A minibinder for a DUF4240 protein from Massilia

The surface we are looking at is a patch of helix and loop, much of it near the C-terminus of a DUF4240 domain-containing protein from Massilia. Every structure and binding outcome here is a computed prediction, with no experiment behind it.

The target sequence, possibly one domain of the protein, is: MDVSSFWHILAVSRAAAGADPATHIRVLREQLMALAPAEIVEFDRIFREHMARAYDWNLWGAAYVIGGGCSDDGFTDFRAWLVSKGQEVFESALRDPDSLADVLADKDGDAQFEEFAYAASQAWEQKLGKSAHDFPGDTPTASSELTGEPWNEDEHELAARYPRLWAFSGA

Our 64-residue minibinder starts as: MRRPRTRAERRAALRIYREAQERARNGEDYETARAFLIEALRDEGLDGYIPNAALALEVFFERR

In silico complex, binder last:
Amino acid sequence: MDVSSFWHILAVSRAAAGADPATHIRVLREQLMALAPAEIVEFDRIFREHMARAYDWNLWGAAYVIGGGCSDDGFTDFRAWLVSKGQEVFESALRDPDSLADVLADKDGDAQFEEFAYAASQAWEQKLGKSAHDFPGDTPTASSELTGEPWNEDEHELAARYPRLWAFSGA
Amino acid sequence: MRRPRTRAERRAALRIYREAQERARNGEDYETARAFLIEALRDEGLDGYIPNAALALEVFFERR
């Protein structure tokens, strides 16, 4: 599986889902169940690479503004949501997180999609009749460092970095 | 608990903020642009957006 095929799978499930997160996961899982087990593992590896690319202070600040706060776990779920929005949205947000003001919809809520992060491992487990302990794709890693410029919870700093998201979020 | 904001409301608030910002770029002073922003948001029933939109406009003026 290559990166182009990865994004194609996500585009198909997103198009089928419309506005419904449950349908998004169900269709994605059906697509992954149709793959060879090694391709499911490779899909998860590519997903985790994109999660790591998004581990960035500037994106965390955007998630903080959208949600009125964002924990470490919330930022993990935000990054999964961001990948689920597709390649164009993902790459635009990496360049300029305030661009998310153009794509957020009511259904996105706090822009968190935890279930998306488990789709590949769950499909693999179901296809093979195995447990999460057996999934070969989850390799422990050393602590990674955030990229980008740290922020603080100062309203003026956040409004300066994310003026459209800030104005868009309301009080 | 605050009511969920609709896409239409968010788009309208962003449009009004962008208009206030454009008025500032065209030489309108801060107090006049701020008064426009607040009144335009109220006229469309978007009062809940005033605190954040006003702060974004304030920061825009500080950095111009």
């Amino acid at each position: 599986m290559d990166v182009s095929s990865f994004w194609h799978i996500l585009a198909v499930s997103r198009a089928a889902a419309g506005a419904d997160p449950a349908t998004h996961i169900r269709v994605l899982r059906e697509q992954l169940m149709a793959l060879a087990p090694a391709e499911i593992v490779e899909f998860d590896r590519i997903f985790r690479e994109h999660m790591a690319r998004a581990y960035d202070w500037n994106l965390w600040g955007a998630a903080y503004v959208i949600g009125g706060g964002c924990s470490d776990d919330g930022f993990t779920d935000f990054r999964a949501w961001l990948v689920s929005k597709g390649q164009e949205v993902f790459e635009s947000a990496l360049r300029d997180p305030d661009s998310l003001a153009d794509v957020l919809a009511d259904k996105d809520g706090d822009a968190q999609f935890e279930e998306f992060a488990y789709a590949a491992s769950q499909a693999w487990e179901q296809k093979l009749g195995k447990s999460a302990h057996d999934f070969p794709g989850d390799t422990p890693t050393a602590s990674s460092e955030l990229t980008g410029e740290p922020w603080n919870e100062d309203e003026h700093e956040l409004a300066a970095r994310y003026p459209r998201l800030w104005a868009f979020s309301g009080a | 608990m605050r009511r969920p904001r609709t896409r239409a409301e968010r788009r309208a608030a962003l449009r009004i903020y962008r208009e206030a910002q454009e008025r500032a770029r065209n030489g309108e002073d801060y107090e006049t642009a701020r008064a426009f922003l607040i009144e335009a948001l109220r006229d469309e029933g978007l009062d809940g957006y005033i605190p954040n939109a006003a702060l974004a406009l304030e920061v825009f003026f500080e950095r111009r």

This starting design has no reliably modelled position on the target. We compare each variant with the best design so far, which we call the template.

We begin in the binder's first helix. In the event of R10->H, affinity for the target will probably decrease. A long, positive side chain becomes a shorter, mostly neutral ring. Neither version docks convincingly, so contacts cannot explain the drop, and we keep arginine.

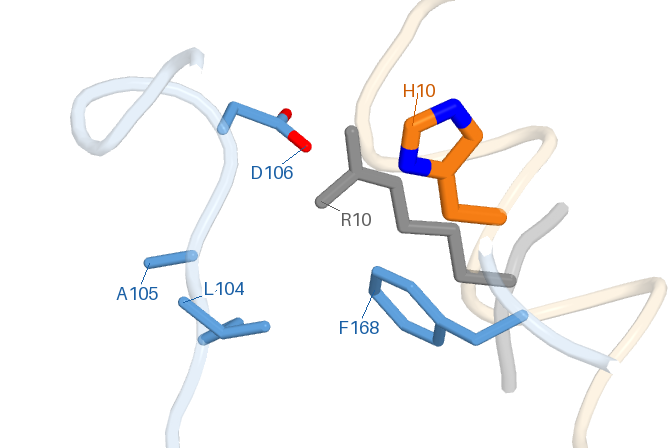
R10->H beside target L104, A105, D106 and F168, with the old side chain gray, the new one orange and target residues blue. These views use one predicted model apiece and draw its polar contacts as dashes; some don't hold up in repeat predictions, and the text doesn't count them.

Carrying A13->I, in the same helix, the binder is predicted to attach more firmly. A definite binding mode now emerges, with isoleucine resting against the target's A167 and F168. The larger hydrophobic side chain plausibly covers a nonpolar surface that alanine is too short to fill. This becomes our template.

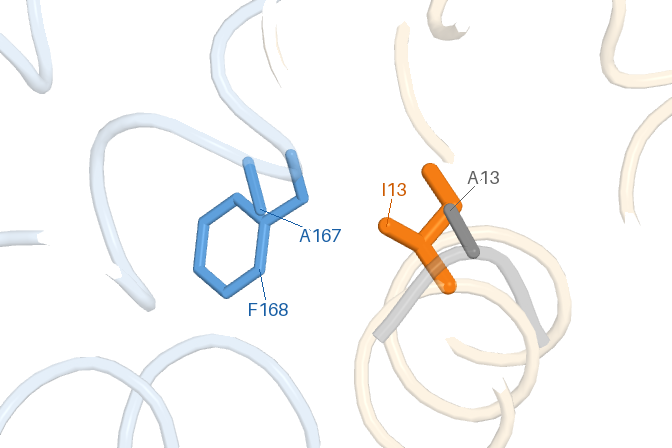
A13->I with target A167 and F168.

With A56->P in place, in the third helix, predicted binding falls sharply. Alanine lies against the target's P163, whereas the proline variant finds no settled position. Proline restricts the backbone and lacks an amide hydrogen, which this particular template may tolerate poorly. Alanine stays for now.

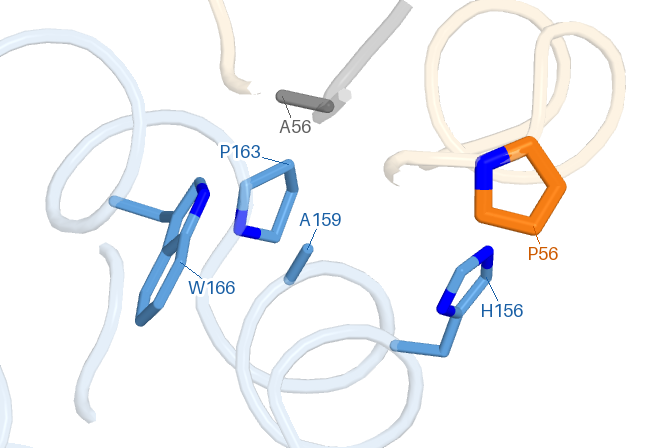
A56->P laid onto the earlier design's pose, with target H156, A159, P163 and W166.

In the event of R10->Y, affinity is expected to decrease. In this template, the arginine hydrogen-bonds to the backbone of target L104 and K107, leans on L104 and A105, and forms a salt bridge with D108. With tyrosine, the docking becomes uncertain. A neutral ring presumably cannot replace that mix of charge and flexible reach, so the template stands.

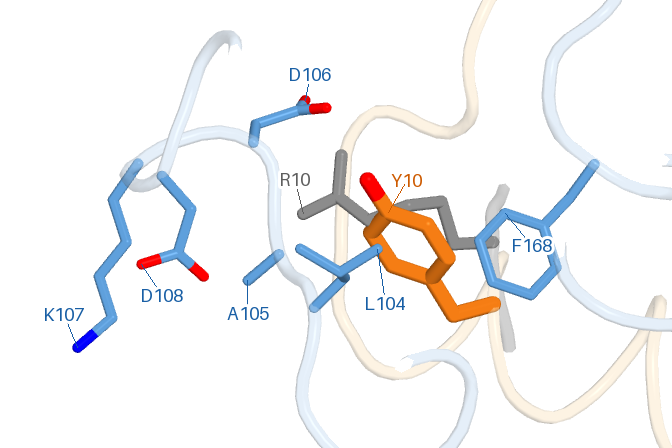
R10->Y with target L104 through D108 and F168.

Carrying L14->F/L55->K, the binder should attach far less firmly. L14, in the first helix, nestles among target A101, R164 and F168, while L55, in the third, meets E155, H156, A159 and W166. The variant has no dependable placement. Added bulk at one site or charge at the other could be responsible, but this pair cannot tell us which. Neither is kept.

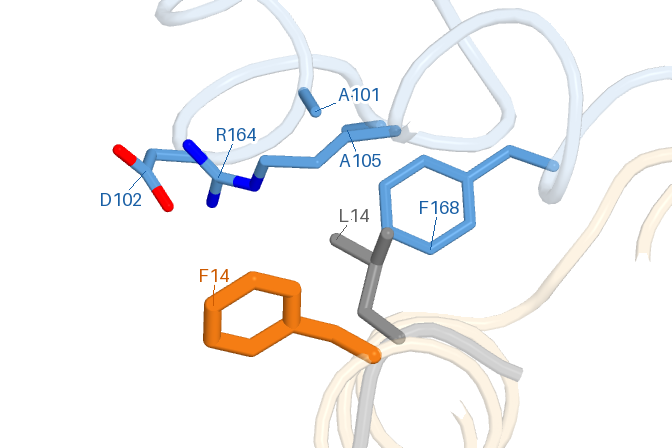
L14->F with target A101, D102, A105, R164 and F168.

With A53->F in place, modelled binding falls steeply. This third-helix alanine sits directly against the target's A167, and with phenylalanine the complex is no longer well defined. Two alanines facing each other suggest a close approach with little room for a ring. We keep alanine.

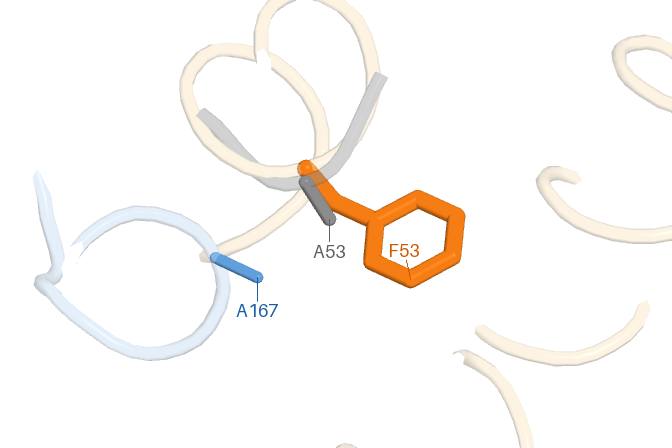
A53->F with target A167.

In the event of R10->F, affinity will probably decrease a great deal. Phenylalanine can supply neither arginine's hydrogen bonds to the target backbone nor its salt bridge to D108, and no clear docking survives. Like histidine and tyrosine, it suggests that a ring is a poor match for this acidic stretch. Arginine remains.

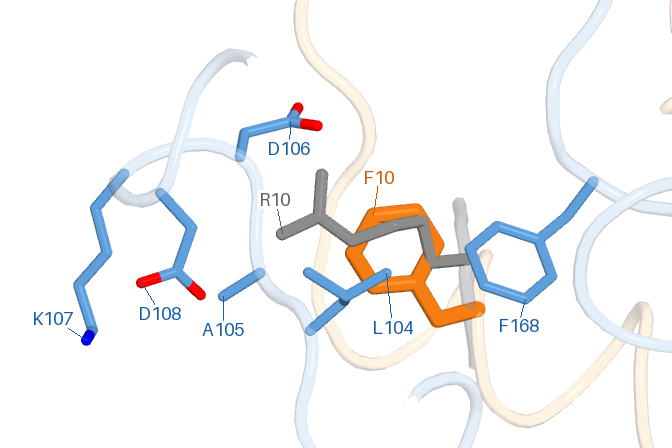
R10->F with target L104 through D108 and F168.

Carrying N52->G, the binder is expected to attach much less firmly. This third-helix asparagine hydrogen-bonds to the backbone of target W166 and G170 and fits against W166, A167 and G170. The glycine variant cannot be placed with any certainty. Removing the amide likely costs a polar anchor, and glycine may also loosen the helix. The template is unchanged.

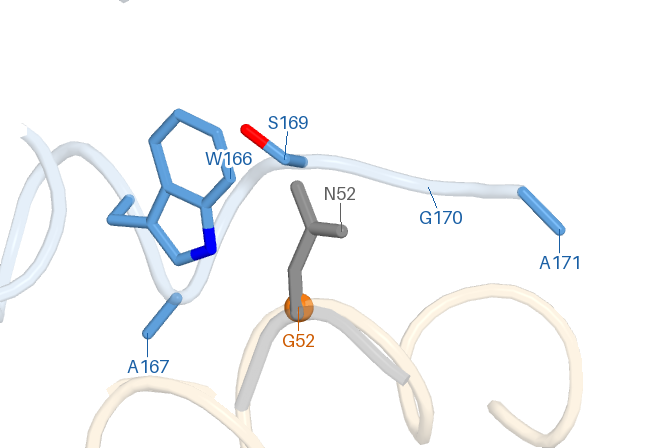
N52->G with target W166, A167, S169, G170 and A171.

With R2->K in place, predicted binding stays about level. In the binder's opening loop, arginine rests on the target's G170, while lysine only grazes A171. The charge is preserved and the contact is peripheral, which may be why so little changes. We do not carry it forward.

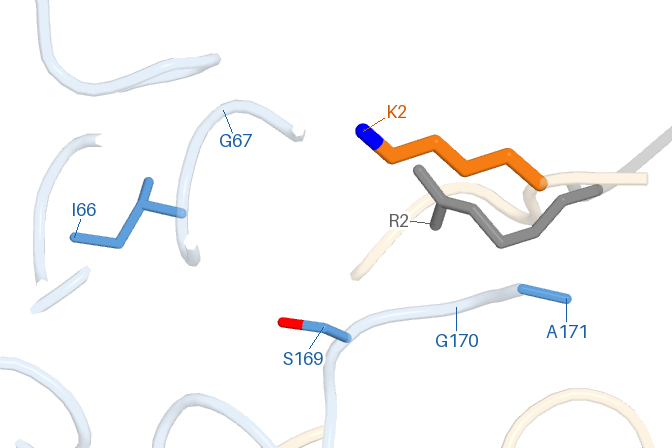
R2->K with target I66, G67, S169, G170 and A171.

In the event of N26->R, affinity will probably increase. Neither residue at this first-helix position makes lasting contact with the target. Elsewhere, the target's D106 gains a salt bridge from binder R10 and a hydrogen bond from the backbone of binder R7, while R7's packing there, R10's contact with A105 and R5's bond to S169 disappear. Any benefit seems indirect, and the contacts do not reveal its cause. This is our new template.

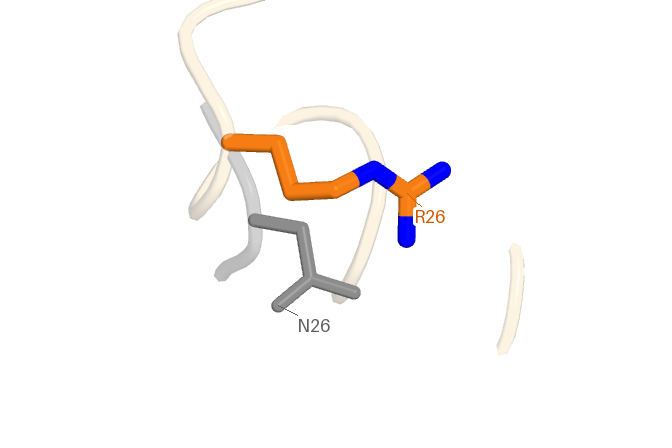
N26->R, with no target residue close enough to be drawn.

Carrying L14->F alone, the binder is predicted to attach far less firmly. Leucine's fit among target A101, R164 and F168 gives way to an unresolved complex. So phenylalanine is damaging by itself, perhaps because its rigid ring is too large for the space. The effect of L55->K alone remains unknown. Leucine stays.

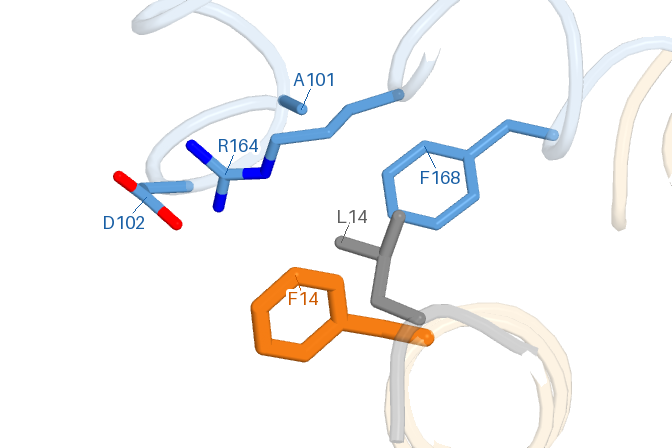
L14->F with target A101, D102, R164 and F168.

With G48->A in place, computed binding is essentially level. Both residues at this third-helix position merely brush the target's last residues, G170 and A171. An extra methyl group apparently makes little difference at this edge, and we retain glycine.

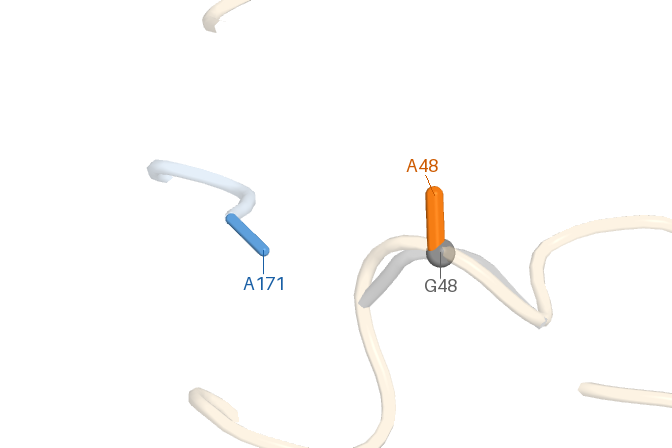
G48->A with target A171.

In the event of R18->D, affinity is expected to increase greatly. The first-helix arginine has no persistent partner on the target, but aspartate forms a salt bridge with R164. Reversing the charge plausibly turns repulsion into attraction. Other contacts shift too: binder M1 reaches W166 and R2 bonds to G170, while R7 and R10 lose their polar links to D106. We adopt this as the template.

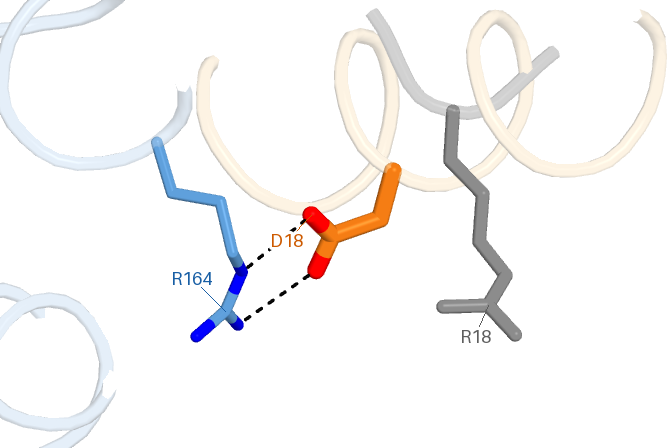
R18->D with target R164.

Carrying A53->V, the binder should attach much less firmly. Valine still meets the target's A167, but binder N52 loses a hydrogen bond to S169, and R10 switches its backbone partner from A105 to K107. Together with the phenylalanine result, this suggests that even modest extra bulk disturbs a tight fit. Alanine stays.

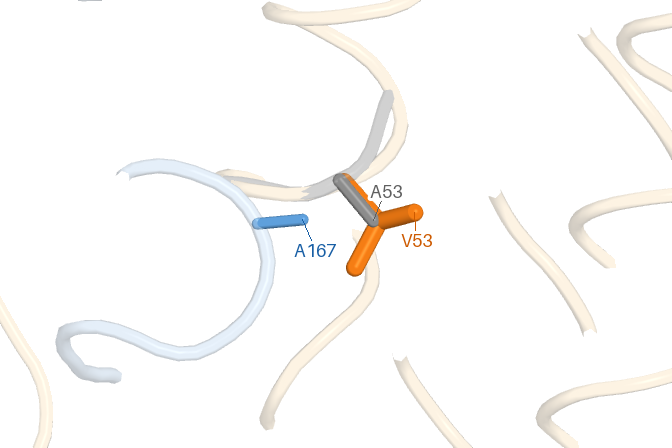
A53->V with target A167.

With R5->A/A56->P in place, predicted binding rises. In the opening loop, R5 only skims target D108, and alanine similarly skims D106 and F168. At position 56, contact with P163 alone broadens to A159, P163 and W166, a nonpolar surface that could suit proline's ring. Binder R7 and R10 regain their polar links to D106, while the M1 contact and R2 bond go. Proline alone fared badly on an earlier template, so context seems to matter, and we cannot credit either substitution separately. Both are carried forward.

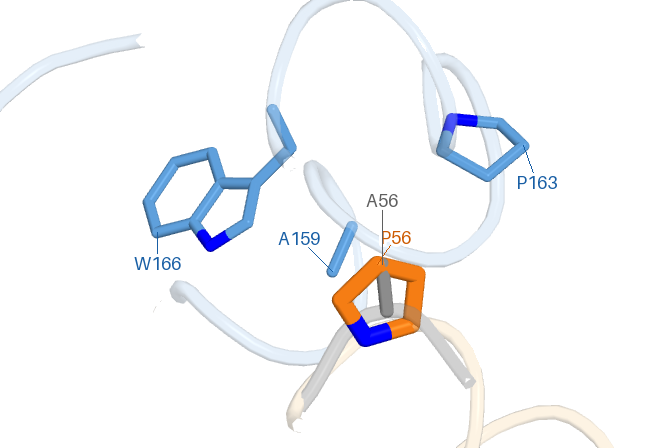
A56->P with target A159, P163 and W166.

In the event of Y49->F, affinity will probably stay about where it is. This third-helix tyrosine lies against the target's F168, whereas phenylalanine makes only glancing contact with A167 and F168. Binder N52 also loses its hold on W166. The contacts do not explain why these losses cost so little, though the hydroxyl appears dispensable. We keep tyrosine.

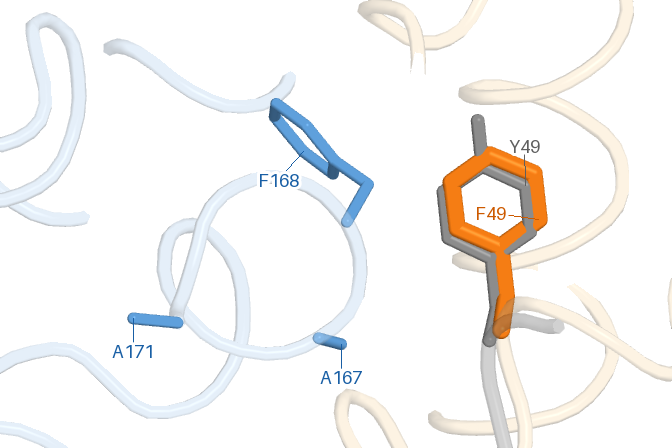
Y49->F with target A167, F168 and A171.

The best design overall therefore carries R5->A/A13->I/R18->D/N26->R/A56->P. It has a well-defined modelled interface and is predicted to bind far better than the start.

Its sequence is: MRRPATRAERRAILRIYDEAQERARRGEDYETARAFLIEALRDEGLDGYIPNAALPLEVFFERR

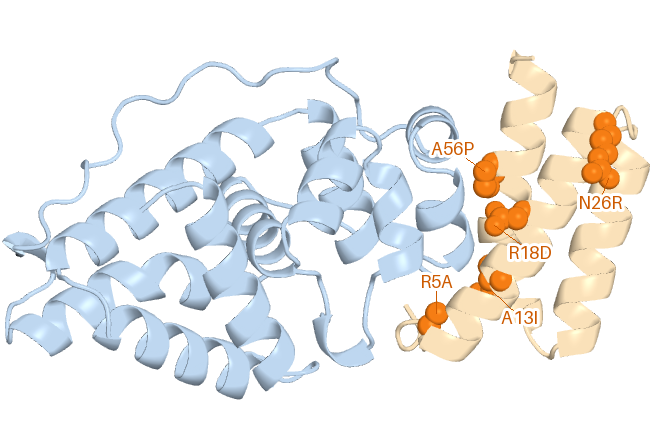
The whole final complex, with the target pale blue, the binder pale orange and side chains that differ from the start as orange spheres.

So what does this target want? The predictions favor a hydrophobic center held by the binder's first and third helices. That means isoleucine at 13 against target A167 and F168, leucine at 14 among A101, R164 and F168, and a small alanine at 53 facing A167. Position 49 accepts either tyrosine or phenylalanine. Binder Y17 covers P163, R164 and A167, while L55 and V59 extend the interface toward H156, though none of these is tested alone.

Around that center, the predictions favor matched polar partners: arginine at 10 for the acidic stretch around target D106, aspartate at 18 for R164, and asparagine at 52 for the backbone of W166 and S169. They also favor arginine at 26, away from the interface, and proline at 56 only in the later template alongside alanine at 5. They argue against rings at 10, phenylalanine at 14, a positive charge at 18, glycine at 52 and added bulk at 53.